One leucine, in a loop near the C-terminal end of the target, touched more residues of the starting binder than any of its neighbours did. The target was peptide deformylase from Legionellales, an enzyme that removes the formyl group from newly made proteins, and the binder was a 68-residue miniprotein. Every structure and binding outcome here came from computation, not measurement.

The target sequence: MSNYDILQIGNPILRKISTPIQTHEFGTEELKKLSDLLFKILIEHKGVGLASPQIGINKRAIVFGMKQHPIHKHLPSIPYTVLFNPSYTPISDTIIENYEGCFSVGELRGKVPRFKSICYRGYDFEGNFVEREVSDLHARVVQHEYDHLEGILFIDKIQNFASLGFKDELLKSGELLQRPKE

The starting binder: MTRAERLAVELAREPSPELPRAVARALYERYQELEARGDPEARRQLEEVMRQADELAERYGVAYAWSI

Predicted starting complex, target first:
Amino acid sequence: MSNYDILQIGNPILRKISTPIQTHEFGTEELKKLSDLLFKILIEHKGVGLASPQIGINKRAIVFGMKQHPIHKHLPSIPYTVLFNPSYTPISDTIIENYEGCFSVGELRGKVPRFKSICYRGYDFEGNFVEREVSDLHARVVQHEYDHLEGILFIDKIQNFASLGFKDELLKSGELLQRPKE
Amino acid sequence: MTRAERLAVELAREPSPELPRAVARALYERYQELEARGDPEARRQLEEVMRQADELAERYGVAYAWSI
């Protein structure tokens, strides 16, 4: 039921540097509405992450999360988080290359190198500090969403373009696994 | 025993770089067959297919098609 469309590659907003949330904006009803909107859109599209420029709002805000699957408990889970003015630092130099996809890039997927483990920081809508050390998919998602705030798309970071392909072809070839339905 | 199950047993016994992809292909083919049927037995069998996919992802690093 959101009125927002997810912007597609080619829209110039996706290439802008997003502006920081100012100190006076924290705790306001306006920032709470942005927080709730990001969360709502993420859930509606069944995504793992979303950055506010993807819905036309040029602010440094990201949302991410993945509910633990009630049956397939081996699947990763990521606490649902809306984060303002995010940043991160790598915990080690270990790089993992794996597939990413993005609602703004259609059905394309490609392998992207990311730090395996990061410490990320930011603020909730009330201005409370958030800091977490995370790895694997959780770390990958945060790095992916952060890049949106810099006008960077995952396709910019693909190292081996032979990995670029449509989701259905990559599923057929065994490069990707079908995510379970909820 | 399904084709995916036979390949997964072989992978556990004698790992190779190509076997995880072969298992994933077999799982996807099975997934499509069961989705096309849609009956209650197919739904039960899909649960096992997805359990095998989880093991493949966890042990061998094959990615799910997440939108992140």

That leucine was Leu177, and the binder's Ala63 and Ala65 formed backbone hydrogen bonds with it. The binder's second helix lay along target residues 171 to 178, its third helix reached His72 and Leu75, and its tail ended with Ile68 beside the target's His144. Each variant was compared with the parent sequence, meaning the best design so far.

The binder carrying A24S/E35Y/D54F/A63L was predicted to fall far short of the parent sequence, with no reliable pose. Ala24, in the second helix, had rested on the target's Gly174, and Glu35 had grazed Lys181. Asp54, in the third helix, had hydrogen-bonded to His72, which phenylalanine cannot do. Leucine also added bulk at 63, but no single swap could be blamed.

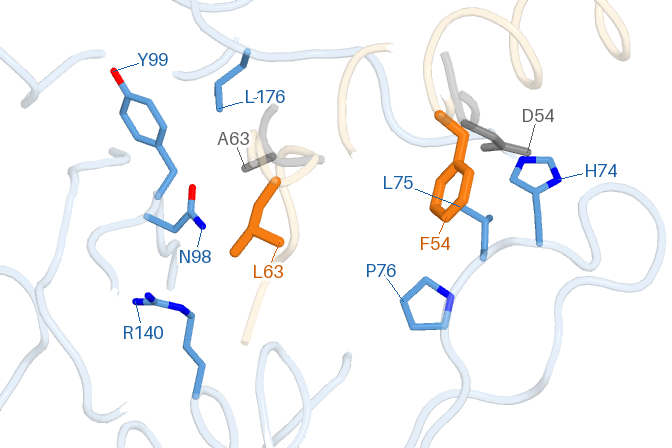
A63L and D54F near target His74, Leu75, Asn98 and Tyr99, with old side chains gray, new ones orange and target residues blue. These views use one predicted model apiece and draw its polar contacts as dashes; a bond that most other predictions lack is treated as absent in the text.

For Y28I/R51A/A53R/L56K, the predicted verdict was a badly impaired binder that found no convincing placement. Tyr28 had lain against the target's Leu171 and Lys172, while Arg51 had only brushed His72. Ala53 and, more lightly, Leu56 had touched Leu177. Two positive charges beside that leucine plausibly suited it poorly, as might the loss of the ring at 28.

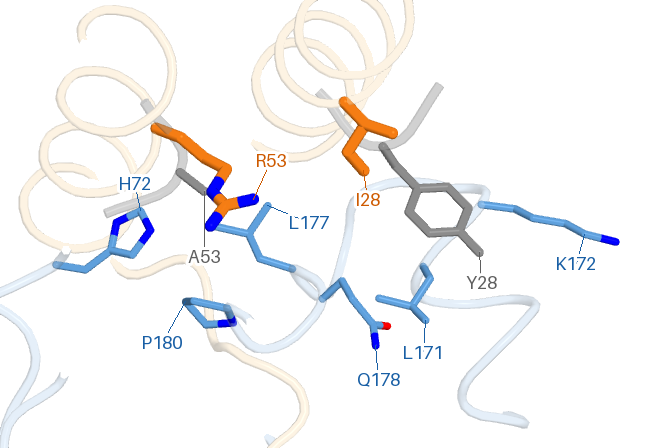
Y28I and A53R with target Leu171, Lys172 and Leu177.

The call for A24F/Y64N was that predicted binding dropped sharply, leaving the pose uncertain. In the tail, Tyr64 had spread across the target's Leu75 and residues 177 to 180, a surface asparagine is too small to cover. Phenylalanine at 24 may also have crowded Gly174.

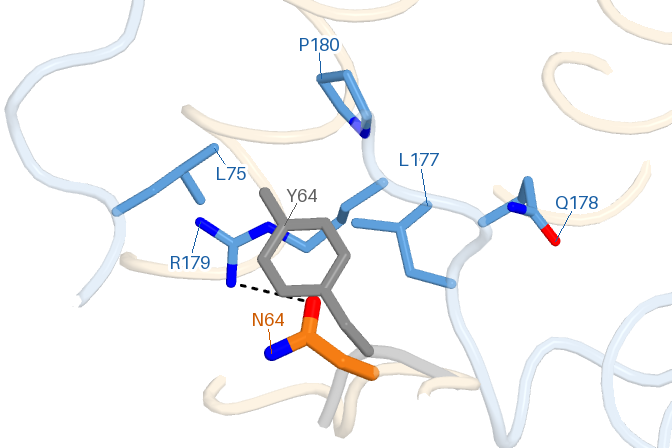
Y64N with target Leu75 and Leu177 through Pro180.

Against the parent sequence, Q32E/M50Q/D54Y/W66Y was predicted to be stronger. Tyr54 traded the aspartate's bond to His72 for one to the backbone of His74, and packed against His74 and Leu75. Tyr66 kept the tryptophan's contacts with the target's Val48, Met66, Leu137 and Arg179, losing Leu75. Gln50 sat where methionine had, and Glu32 made no lasting contact. Tyrosine's pairing of ring and hydroxyl may have helped at 54, but the credit was shared, and all four swaps were carried forward.

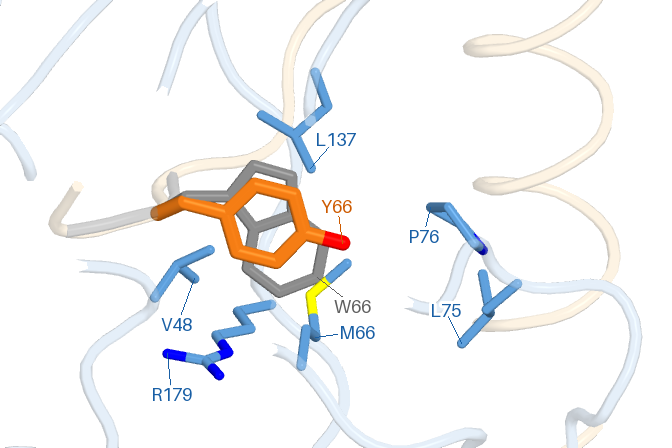
W66Y with target Val48, Met66, Leu75, Leu137 and Arg179.

With R25E/Y31L, the binder was expected to do far worse than its parent, and no dependable pose emerged. In the second helix, Arg25 had leaned on the target's Ser173 and Tyr31 on Gln178. Glutamate may have been unwelcome near the target's Glu175, and leucine offered less reach than the ring.

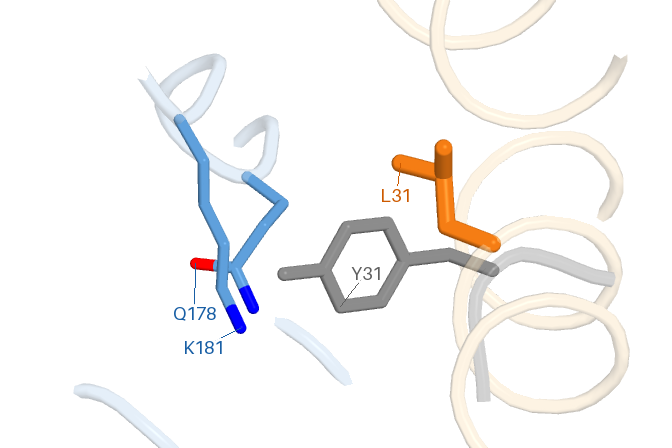
Y31L laid onto the earlier design's pose, with target Gln178 and Lys181.

The computed verdict on R21D/A63G was a severely impaired binder without a trustworthy pose. Arg21 had formed a salt bridge with the target's Glu175, which aspartate would repel. Glycine at 63 could still offer its backbone to Leu177, but might have made the tail too flexible.

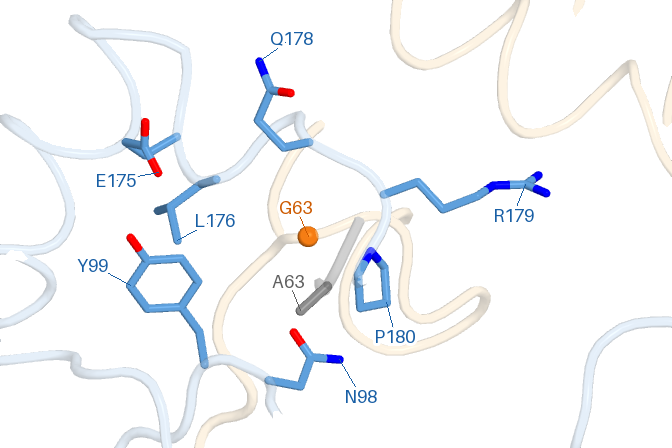
A63G with target Asn98, Tyr99, Glu175 and Leu176.

For Y31W/R51E, predicted binding went up. The larger ring of Trp31 kept the contact with the target's Gln178 and extended to Lys181. Arg51 had hardly reached His74, whereas Glu51 hydrogen-bonded to both His72 and His74, a natural role for a carboxylate beside histidines. The binder's Glu32 and Gln50 also gained hydrogen bonds, to Gln178 and the Lys181 backbone. Both swaps joined the parent sequence.

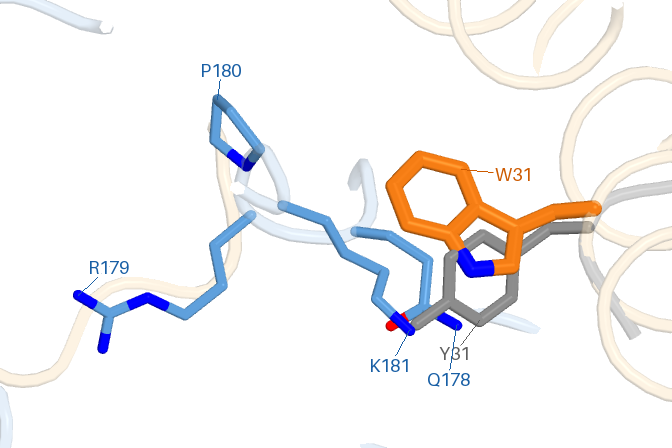
Y31W with target Gln178 through Lys181.

P20K/A24G, set against that new parent, came out stronger in the prediction. Lys20 just brushed the target's Gly174, where proline had made no regular contact, and Gly24 touched it more lightly than alanine had. Arg25 gained a hydrogen bond to the Ser173 backbone. Removing a methyl group may have let the helix settle differently, though these contacts hardly explained the gain. Both swaps were kept.

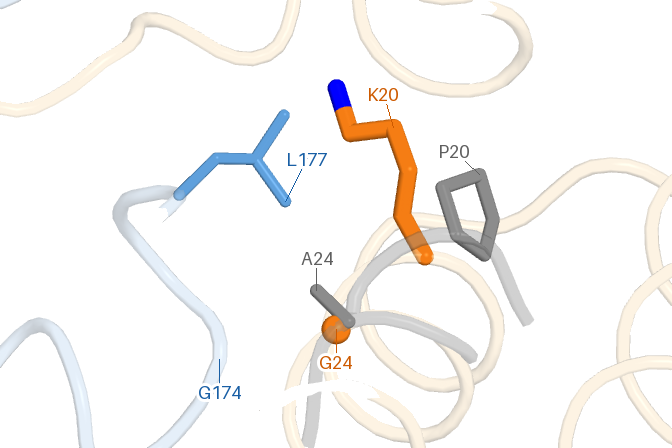
A24G and P20K with target Gly174 and Leu177.

The binder carrying A65N/Y66F was predicted to roughly match the parent sequence. Asn65 preserved the backbone bond to Leu177, added a hydrogen bond to Arg109 and touched Leu176. Phe66 made the same contacts as tyrosine, suggesting that the ring mattered more than its hydroxyl. The bond from Arg25 to Ser173 disappeared, and the parent stayed unchanged.

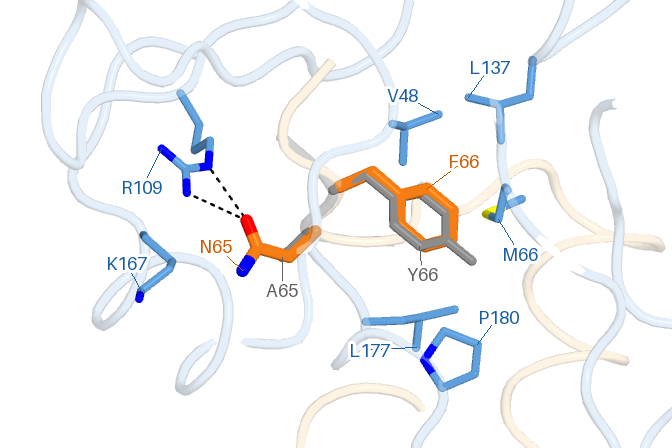
Y66F and A65N with target Val48, Met66, Arg109, Leu137 and Leu177.

For R21Y/A63P, the modelled verdict was an impaired binder. Tyr21 still hydrogen-bonded to the target's Glu175, but without the charge pairing. Pro63 retained a backbone bond to Leu177 and pressed on Asn98 and Leu176, while the binder's Gly61 lost its bond to Asn98. Either the missing salt bridge or a stiffened tail could have been responsible.

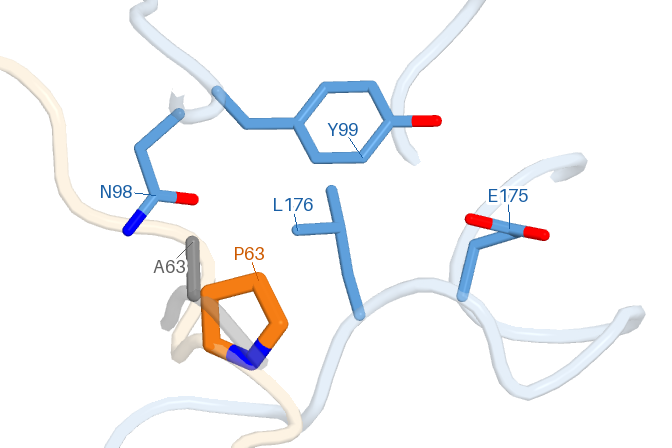
A63P with target Asn98, Tyr99, Glu175 and Leu176.

The call for G24N/E35M/E47Y/Y64K was a steep fall in predicted binding, with no settled pose. The swaps removed Glu35's salt bridge to the target's Lys181, Glu47's hydrogen bond to His72, and the Tyr64 ring that covered Leu177 and Pro180. Asparagine also put a side chain back beside Gly174. The losses could not be separated.

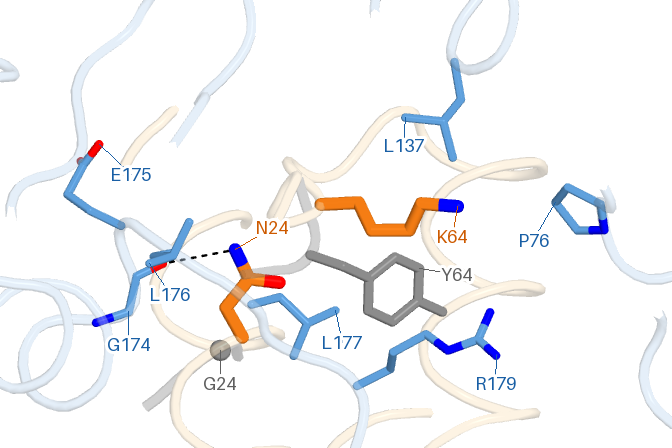
Y64K and G24N with target Gly174, Leu177 and Arg179.

Compared with the parent sequence, E51G/A57P was computed to be much weaker. Gly51 gave up both histidine hydrogen bonds, and the binder's Glu47 lost its bond to His72 too. Pro57 lost alanine's faint contact with Leu177. Glycine and proline both tend to destabilize helices, so the third helix itself may have suffered.

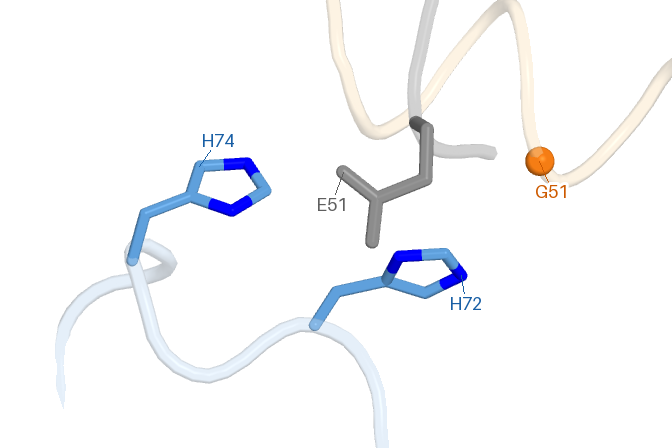
E51G with target His72 and His74.

With Y54D/E58R/Y66W/I68P, the binder was predicted to underperform its parent. Asp54 bonded to both histidines but left Leu75, Trp66 exchanged the target's Val48 and Pro180 for Pro76, and position 58 stayed out of contact. Ile68 had nestled among the target's Val48, Glu100, Arg140, Val141 and His144, with a backbone bond to Gly101. Pro68 instead lay against Gly101, Cys102 and Phe103, bonding to the backbone of target Val48 and Gly49. Vacating that pocket was a plausible cost, though two earlier swaps were also reversed.

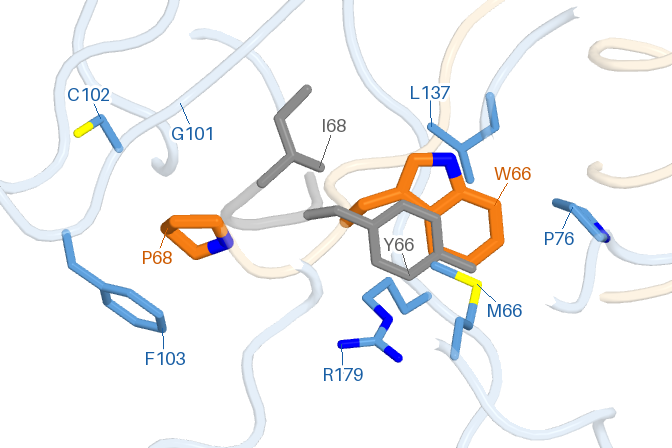
I68P and Y66W with target Met66, Pro76, Gly101, Cys102 and Phe103.

The predicted verdict for A63S/A65F was a greatly impaired binder. Both alanines had held Leu177 through their backbones, and both bonds vanished. Ser63 merely skimmed the target's Asn98, Leu176 and Leu177, while Phe65 left Lys167 and grazed Arg179. Since asparagine had fitted at 65, the bulkier ring may have displaced the tail, although serine could have contributed.

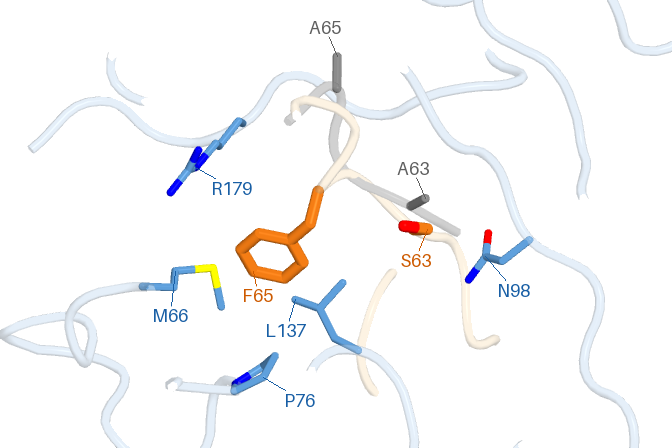
A65F and A63S, the old binder laid onto the new pose, with target Asn98, Leu137 and Arg179.

For L46I/A57V, predicted binding was essentially flat. Ile46 lost leucine's marginal contact with the target's Lys181, and Val57 touched Leu177 as lightly as alanine had. These third-helix positions apparently tolerated modest hydrophobic changes, and neither swap was adopted.

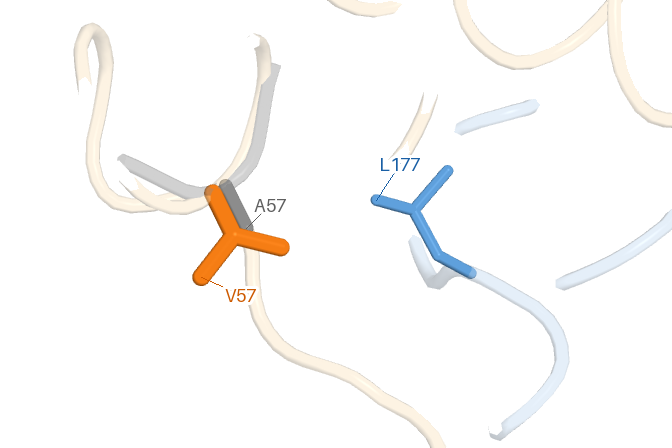
A57V with target Leu177.

Against the parent sequence, A57F/Y64M was predicted to be weaker. Phe57 reached the target's Pro76, and Met64 kept Leu177 and Pro180 while adding Arg179. However, the binder's Tyr28 and Glu32 lost Gln178, and Glu35 no longer packed against Lys181. The new shapes may have shifted the end of the target away from the second helix.

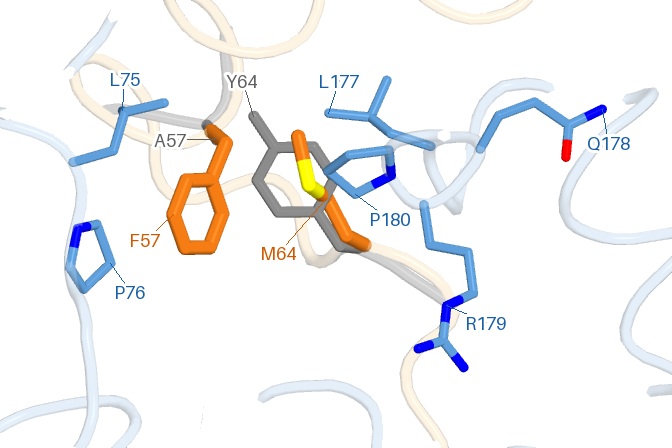
Y64M and A57F with target Leu75, Pro76, Leu177 and Pro180.

The binder carrying Q50A/A63L was expected to bind far less well than its parent. Ala50 still touched the target's His72 but could not make glutamine's hydrogen bond to the Lys181 backbone. Leu63 kept its bond to Leu177 and pushed against Asn98 and Tyr99, while the binder's Arg21 lost its salt bridge to Glu175. Extra bulk at 63 may have disturbed the fit, though that swap was never tested alone.

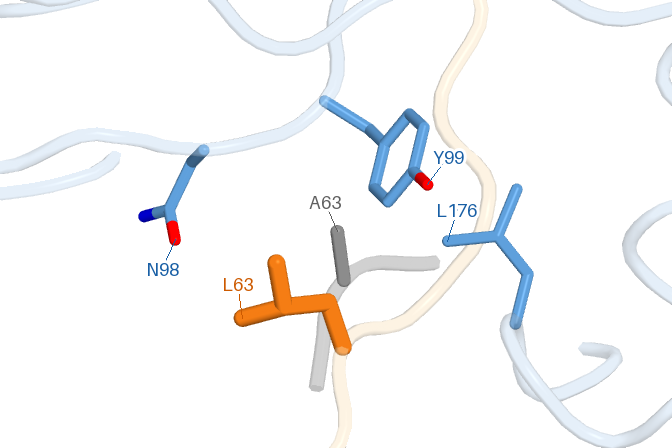
A63L with target Asn98, Tyr99 and Leu176.

The best design overall was therefore the one reached with P20K/A24G. It carried P20K/A24G/Y31W/Q32E/M50Q/R51E/D54Y/W66Y relative to the start, had a confidently modelled interface, and was predicted to bind far better than the starting binder.

Its sequence: MTRAERLAVELAREPSPELKRAVGRALYERWEELEARGDPEARRQLEEVQEQAYELAERYGVAYAYSI

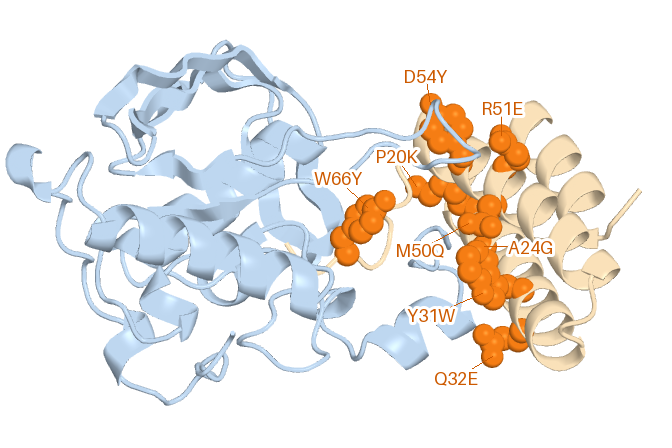
The final complex, with the target pale blue, the binder pale orange and side chains that differ from the start as orange spheres.

Because swaps always came in groups, the lessons for single positions remained inferences. The predictions favored a binder tail that paired its backbone with the target's Leu177, with alanine at 63, alanine or asparagine at 65, tyrosine at 64, tyrosine or phenylalanine at 66, and isoleucine at 68 beside the target's Val141 and His144.

In the binder's second helix, they favored Arg21 opposite Glu175, very little side chain at 24, Arg25 by Ser173, aromatic rings at 28 and 31, and Glu35 opposite Lys181. In the third, they favored hydrogen-bonding side chains at 47, 50 and 51, facing the target's His72, His74 and Lys181, with tyrosine at 54 against Leu75. The variants predicted to fare worse suggested what to avoid: acids at 21 or 25, larger residues at 24, positive charges beside Leu177, glycine or proline within the third helix, a ring at 65, and replacements for Ala63 or Tyr64.